# Recognizing a Phytoplasma Panacea domain with a minibinder

A surface that mixes aromatic rings with charged side chains sets a binder two tasks at once: to cover nonpolar patches closely, and to meet the neighbouring charges without burying them unpaired. Such was the site on the antitoxin SocA-like Panacea domain-containing protein from Phytoplasma.

The target sequence, possibly one domain of the protein: MEQKNNNDEINVFDIAKYFLNKDSSINKTKLQKLLYYSQGYFLAKYNTVLFNETIEAWIYGPVIPVIYAEILFQETMKPNTNLNFDKSATNKNLTKEQKEILEQIYDEFYGLNSKELSKKTHEEDPWKTVYDPNKSWSECVITPKILYNYFSKRK

The starting binder, with three helices in 65 residues: QALSRFFQSVPSIDDAEEKKKKMVENYEERSANADDDDDELFNLPLDQFVKLLDRFFKRVLEALQ

Folding the sequences together gives this model.
Amino acid sequence: MEQKNNNDEINVFDIAKYFLNKDSSINKTKLQKLLYYSQGYFLAKYNTVLFNETIEAWIYGPVIPVIYAEILFQETMKPNTNLNFDKSATNKNLTKEQKEILEQIYDEFYGLNSKELSKKTHEEDPWKTVYDPNKSWSECVITPKILYNYFSKRK
Amino acid sequence: QALSRFFQSVPSIDDAEEKKKKMVENYEERSANADDDDDELFNLPLDQFVKLLDRFFKRVLEALQ
Repeated sequence: MEQKNNNDEINVFDIAKYFLNKDSSINKTKLQKLLYYSQGYFLAKYNTVLFNETIEAWIYGPVIPVIYAEILFQETMKPNTNLNFDKSATNKNLTKEQKEILEQIYDEFYGLNSKELSKKTHEEDPWKTVYDPNKSWSECVITPKILYNYFSKRK
Repeated sequence: QALSRFFQSVPSIDDAEEKKKKMVENYEERSANADDDDDELFNLPLDQFVKLLDRFFKRVLEALQ
């Protein structure tokens, strides 16, 4: 029972910590893409969100703005230190289902760099249909419904 | 919604403006020196970066008022 905790209590920082603990060499842009694909794959498999935080379509692909803001804060206020999300994360255990998706994402994408991942997201419908250079990025939301529709149809 | 530490570190409107100015200056220095092949999200065009900062600080300023 406890390993199946579907209470919507974890947040995107718990997921970011999982990836960075697994591979500390992941750069900040690649981290954003891994989080994006994790949400898409989780929605496709379980028809529910992995995290509740918003994903937006920016010029270099999908981005989670709360992750961006926290990284920017840490780099400005604590330069030359490693990213640390302990204070932003819930630090609750991930379920088996959540970990399986994250491992699948890592295994599939670890060999691609951030530029390759950004290019890949530019070629996929969630970013292509939402991004508009004439709108602010806060208006360019990649919703769970958009992700579900795209990722559930691909194989 | 996950909380940015910006809200925890900004006690006043004057402090928010000073932090925003510092962040723009730091960003301009970093962008001028960047070979950025591994962190393109942190080398956004300056006008887009400033819009992001305005957006983030607008939420802080609204909370202070």

All structures and binding effects described here were predicted by computation, and none was measured. Each mutant was compared with the parent sequence, meaning the best design up to that point. Mutations always refer to the binder.

## E40D, L41I and L52A

In the prediction, E40D, L41I and L52A appeared to impair binding severely. In the parent's central loop, E40 had hydrogen-bonded to target S114 and S118, and the L41 backbone to target T29 and Y68. L52, in helix 3, had rested against target W58, Y68 and W137. The mutant could not be placed reliably on the target and was discarded, with no single mutation identifiable as the cause.

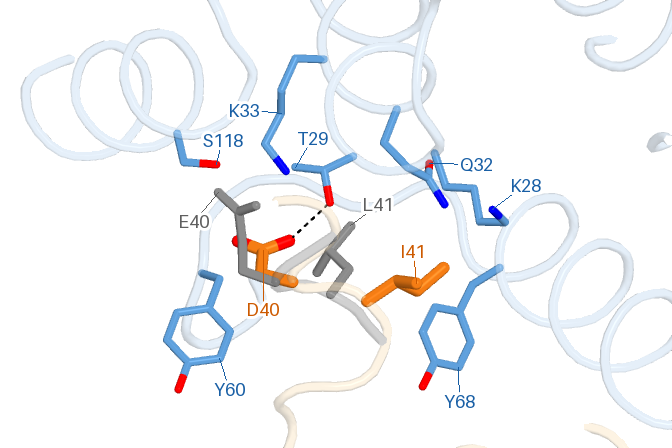
L41I and E40D, with old side chains in gray, new ones in orange, and target residues including T29, Y60, Y68 and S118 in blue. These views use one predicted model apiece and draw its polar contacts as dashes; the discussion ignores those that don't recur across predictions.

## L3F, F6Y and D39E

The predicted verdict on L3F, F6Y and D39E was a neutral change. Binder position 3 still only grazed target S88, and position 6 still lay against target F73. As the binder shifted, loop residue 39 exchanged a salt bridge to target K28 for one to K115, perhaps an even trade. The parent sequence stood.

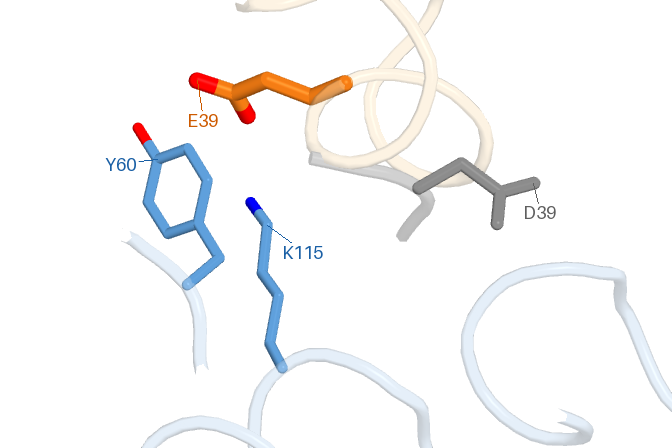
D39E beside target Y60 and K115, with the old binder laid onto the new pose.

## M23A

Set against the parent sequence, M23A was predicted to bind about equally well. The helix 2 methionine had touched target L72 and T76, whereas alanine scarcely reached T76. Binder K22 gained contact with that threonine, possibly compensating. The mutation was not kept.

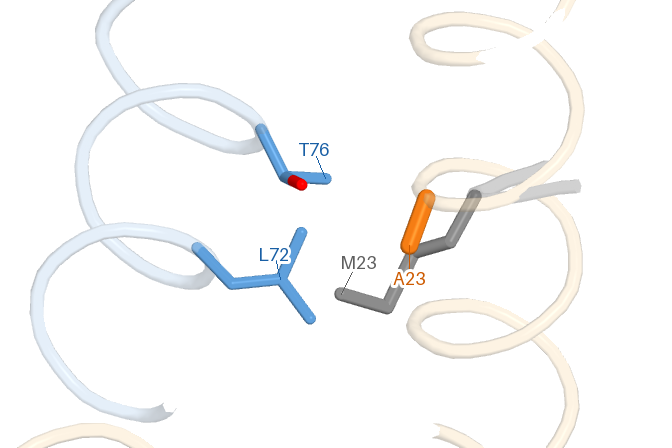
M23A beside target L72 and T76.

## L52F

L52F appeared to improve the modelled binding. Phenylalanine preserved the leucine's contacts with target W58, Y68 and W137 and also reached P65 and A69. A larger, flat side chain probably filled this aromatic pocket more completely. The gain came despite the loss of the salt bridge from binder D39 to target K28, and the mutant became the parent sequence.

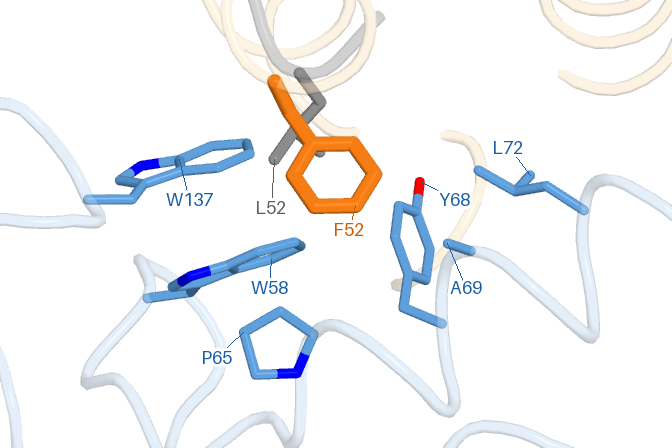
L52F among target W58, P65, Y68, A69, L72 and W137.

## R5E

In sum, R5E was computed to be neutral. In this parent, the helix 1 arginine made only glancing contacts. Glutamate formed salt bridges with target K78 and K87 and backbone hydrogen bonds with target E70 and S88, but it also brought its negative charge near E70. That repulsion may have offset the new attractions, and the parent was retained.

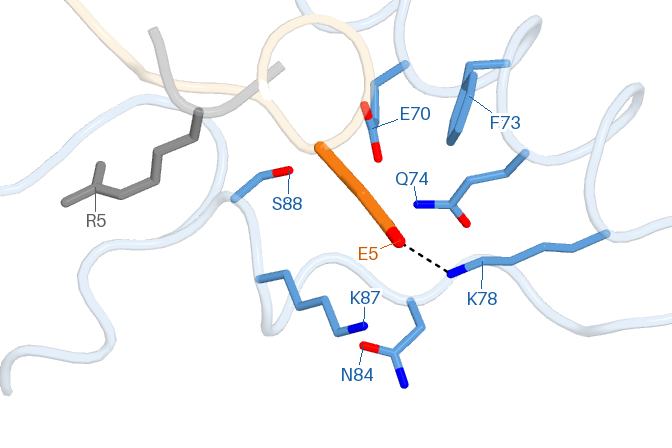
R5E near target E70, F73, K78, K87 and S88, with the old binder laid onto the new pose.

## M23Q, E40K and F42V

Compared with the parent sequence, the M23Q, E40K and F42V mutant was expected to bind far more weakly. Binder M23 and F42 had both leaned on target L72, while E40 had hydrogen-bonded to target S118. No trustworthy bound arrangement emerged, and the mutant was dropped. Placing a lysine near target K115 was a plausible cause, although reduced nonpolar contact could also have contributed.

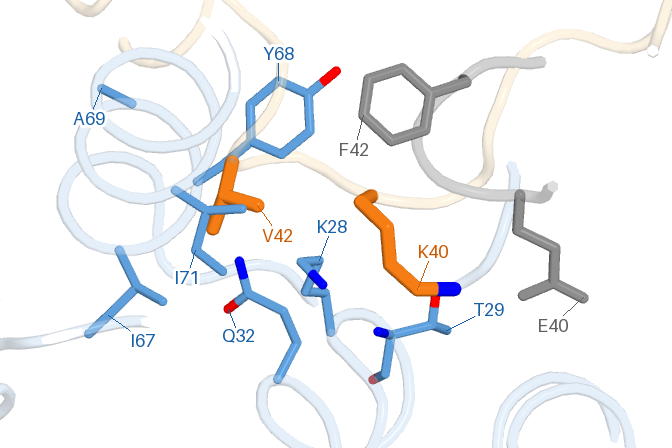
E40K and F42V laid onto the earlier design's pose, near target K28, T29, Q32 and Y68.

## K19L, N26S and Q48V

K19L, N26S and Q48V appeared to leave predicted binding essentially unchanged. In helix 2, residue 19 kept target F73 but lost M77, and residue 26 stayed against target T76 without its hydrogen bond. In helix 3, valine met target W137 as glutamine had. None of these mutations was adopted at this step.

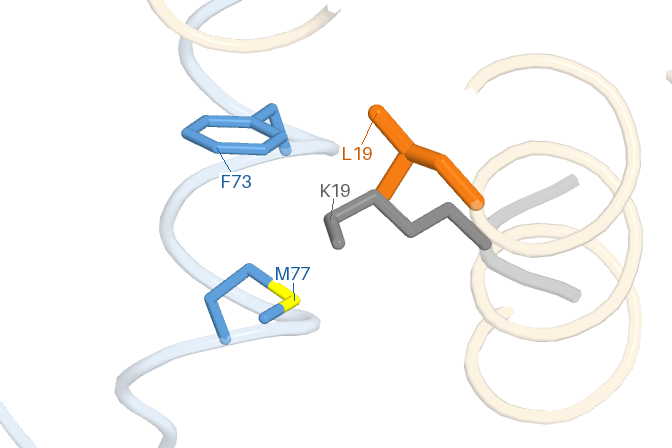
K19L beside target F73 and M77.

## F6S, E40N and F52K

The computed result for F6S, E40N and F52K was a large setback. The mutations removed the ring that met target F73, neutralized the loop glutamate near target S118, and put a charge where F52 had filled the aromatic pocket. Burying lysine is generally costly, but the complex was too uncertain to show what had failed. The parent sequence remained.

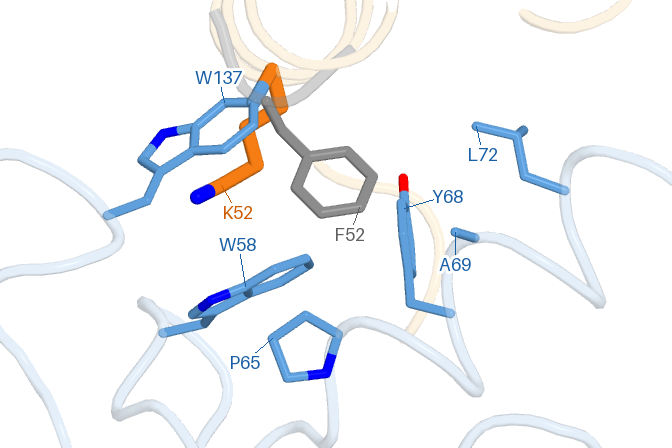
F52K among target W58, P65, Y68, A69, L72 and W137.

## R5Y, F6L and L44H

Relative to the parent sequence, the R5Y, F6L and L44H mutant was predicted to bind much more weakly. Binder R5 had hardly engaged the target, F6 had touched target F73, and loop residue L44 had nestled among target W58, Y60, Y68 and W137. The more polar histidine may have suited those rings poorly, though no dependable structure was available to support this. The mutant was set aside.

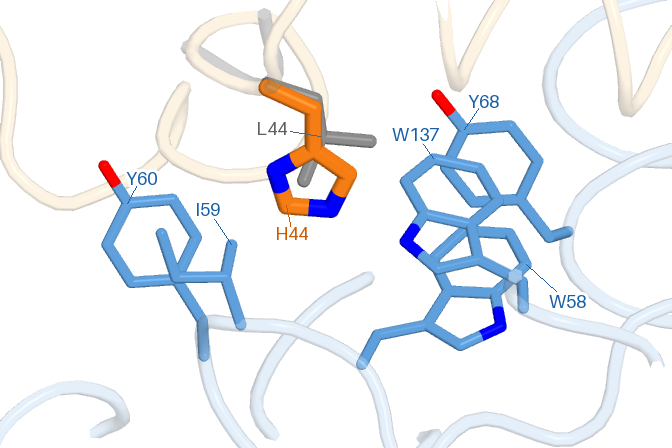
L44H among target W58, I59, Y60, Y68 and W137.

## R5E, F6L and F42D

Together, R5E, F6L and F42D appeared to strengthen predicted binding. Binder E5 again paired with target K78 and K87, while L6 kept target F73 and added a backbone hydrogen bond to target E70. Loop residue 42 gave up contact with target L72 for a salt bridge to K28, despite the like charge of target E75 nearby.

Because R5E alone had been neutral, the gain presumably required at least one of its companions. All three entered the parent sequence. The tolerance of F6L here also pointed toward R5Y or L44H as the trouble in the preceding mutant.

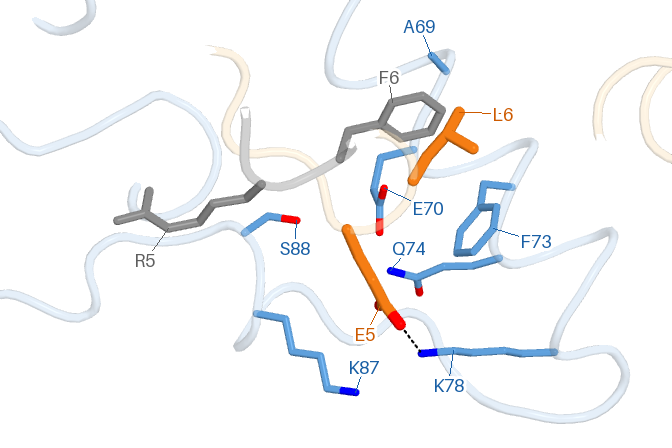
R5E and F6L near target E70, F73, K78 and K87, with the old binder laid onto the new pose.

## D14P, E40D, L44V and K51G

Overall, D14P, E40D, L44V and K51G were a predicted setback. Binder D40 kept the salt bridge to target K115 but lost the glutamate's hydrogen bonds to S114 and the K115 backbone. V44 retained only W137 of the target's aromatic cluster, so both side chains seemed too short. Binder positions 14 and 51 had no lasting target contact, but proline and glycine may have destabilized their helices. The mutations were rejected.

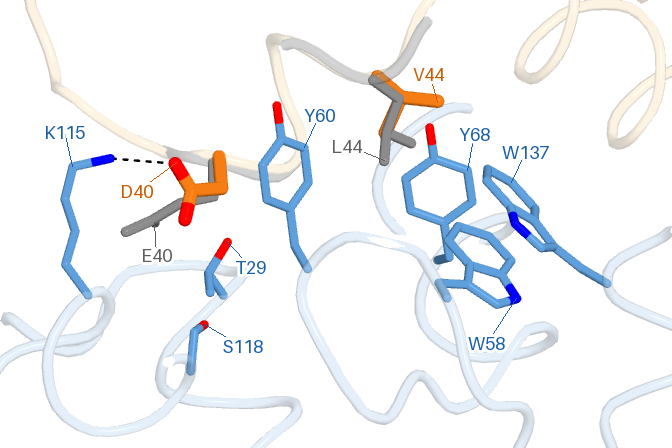
E40D and L44V near target T29, W58, Y60, Y68, K115 and W137.

## D15E, Q48E, F49V and F56I

Against the parent sequence, the D15E, Q48E, F49V and F56I mutant was modelled as binding more tightly. Binder residue 15 stayed off the interface, E48 still met target W137, and I56 still met target A69. V49 largely withdrew from target Y68 and L72, while binder Y27 and L53 gained contact with L72. The smaller valine may have let its neighbours settle, but the contacts did not clearly explain the gain. All four were carried forward.

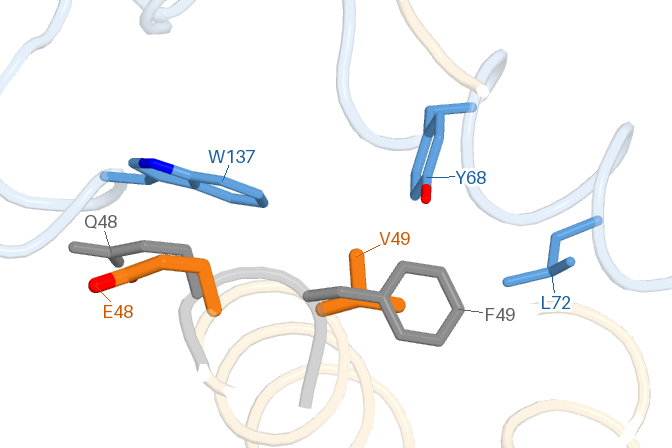
F49V and Q48E beside target Y68, L72 and W137.

## K22A

K22A appeared to have no appreciable effect on computed binding. The helix 2 lysine had lain against target M77, whereas alanine only brushed T76 and M77. That contact seemed dispensable, and the parent sequence was left as it was.

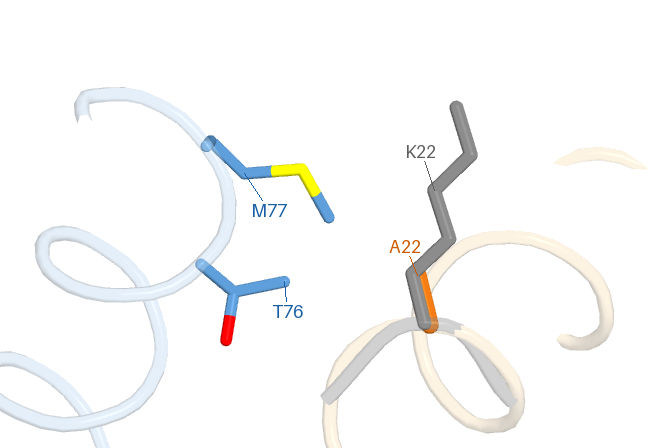
K22A beside target T76 and M77.

## K19L, K22A and L61K

The prediction for K19L, K22A and L61K was an improvement. Binder K19 had touched only target M77, but leucine spanned F73 and M77, a nonpolar patch suited to it. Binder A22 made little contact, and position 61 had no steady partner before or after.

K22A had been neutral alone, as had the earlier mutant containing K19L, in which leucine missed M77. Any benefit from L19 therefore seemed to depend on its surroundings, and an indirect effect of L61K could not be excluded. This mutant became the parent sequence.

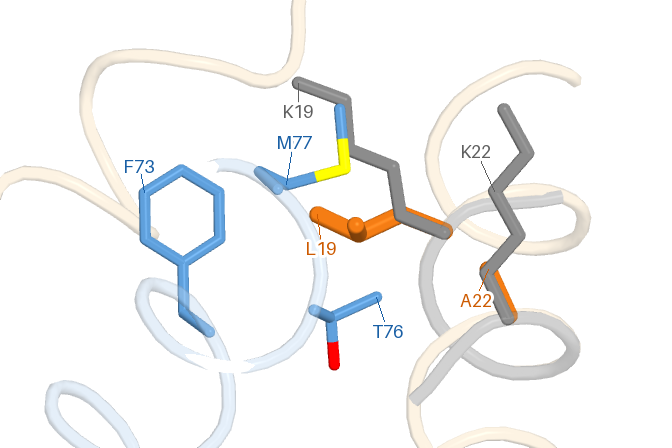
K19L and K22A beside target F73, T76 and M77.

## S4H, E5N and Y27M

Next to the parent sequence, the S4H, E5N and Y27M mutant was expected to bind more weakly. Binder residue 4 lost its contact with target F13 and its hydrogen bond to E70. The uncharged N5 lost the salt bridges to target K78 and K87, and helix 2 residue 27 left target L72. Neighbouring backbone hydrogen bonds also disappeared, suggesting that the binder's N-terminal segment had loosened. The parent was kept.

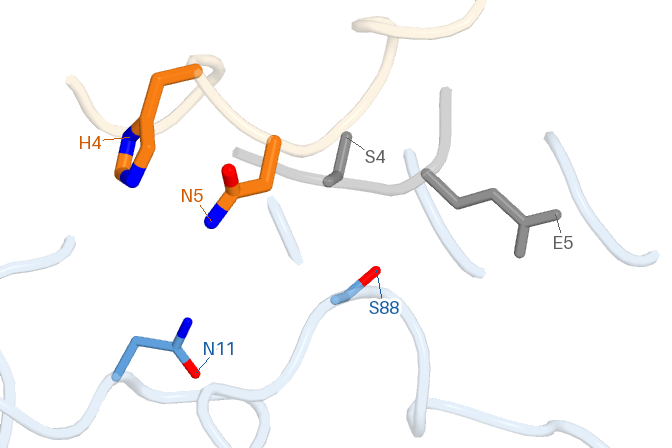
E5N and S4H near target N11 and S88, with the old binder laid onto the new pose.

## N26S

N26S appeared to make no real difference to predicted binding. Serine kept the asparagine's contact with target T76 and added a hydrogen bond, which may merely have replaced one to water. The mutation was not taken up.

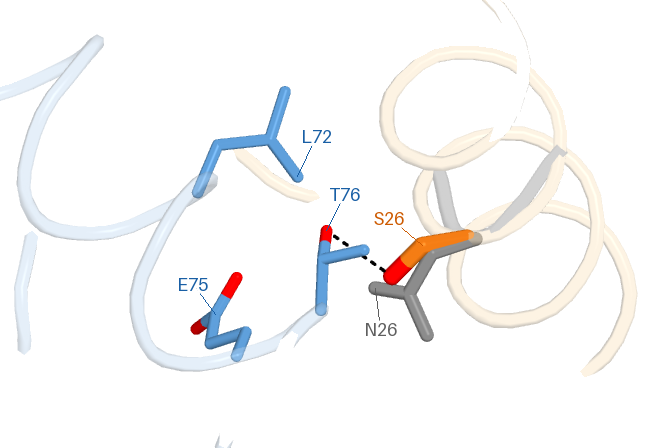
N26S near target L72, E75 and T76.

## E5K, N43A and F52W

Taken together, E5K, N43A and F52W were a computed setback. Binder K5 lost the glutamate's contacts, plausibly repelled by target K78 and K87, whereas A43 still touched target Y60. Tryptophan at binder position 52 remained in the aromatic pocket but no longer met target P65. The effects of charge reversal and ring size could not be separated, and the parent sequence stood.

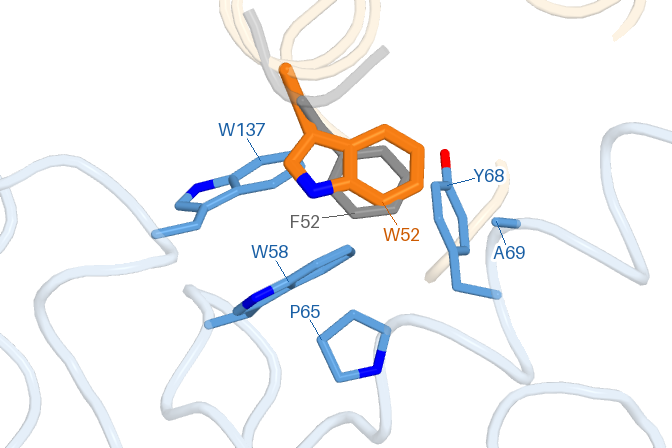
F52W among target W58, P65, Y68, A69 and W137.

## The resulting design and the preferences of the site

The best design was the mutant that added K19L, K22A and L61K to the inherited R5E, F6L, D15E, F42D, Q48E, F49V, L52F and F56I. It was predicted to bind far better than the starting binder, and its interface was modelled with confidence.

Its sequence: QALSELFQSVPSIDEAEELKKAMVENYEERSANADDDDDELDNLPLDEVVKFLDRIFKRVKEALQ

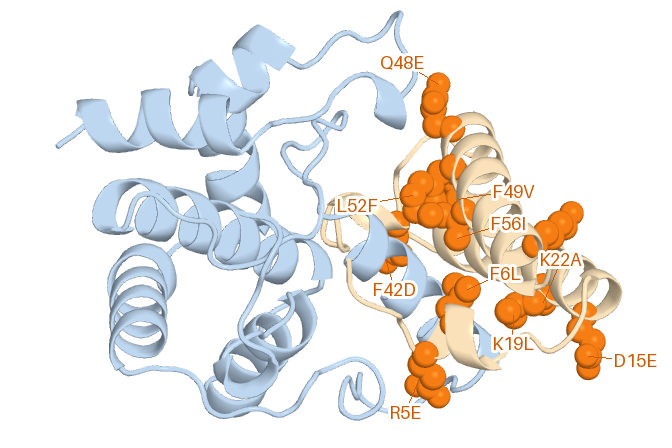
The whole final complex, with the target in pale blue, the binder in pale orange, and side chains that differ from the start as orange spheres.

The predictions favored close nonpolar coverage of the target's aromatic cluster of W58, Y60, Y68 and W137. Phenylalanine at binder position 52 was the only gain traced to a single mutation, and leucine at 44 complemented it. Mutants with alanine, lysine or tryptophan at 52, or histidine or valine at 44, all fared worse, though each carried other mutations.

In the binder's central loop, the favored arrangement had D39 and the L41 backbone hydrogen-bonded to target T29, E40 reaching target S114 and K115, and D42 paired with target K28. Every mutant that shortened, neutralized or reversed the charge of E40 lost ground, again in combination with other changes.

Near the binder's N-terminus, the predictions favored a small hydrogen-bonding serine at 4 beside target E70, and glutamate at 5 facing target K78 and K87. That glutamate gave no gain alone, but both mutants that later replaced it were predicted to bind more weakly. Leucines at binder positions 6 and 19 covered target F73, while binder positions 22, 23 and 26 tolerated smaller side chains. Overall, the predictions favored well-fitted nonpolar groups on the target's rings and acidic groups within reach of its lysines, and they counselled against shortening the loop anchors at 40 and 44 or placing lysine at binder position 5, 40 or 52.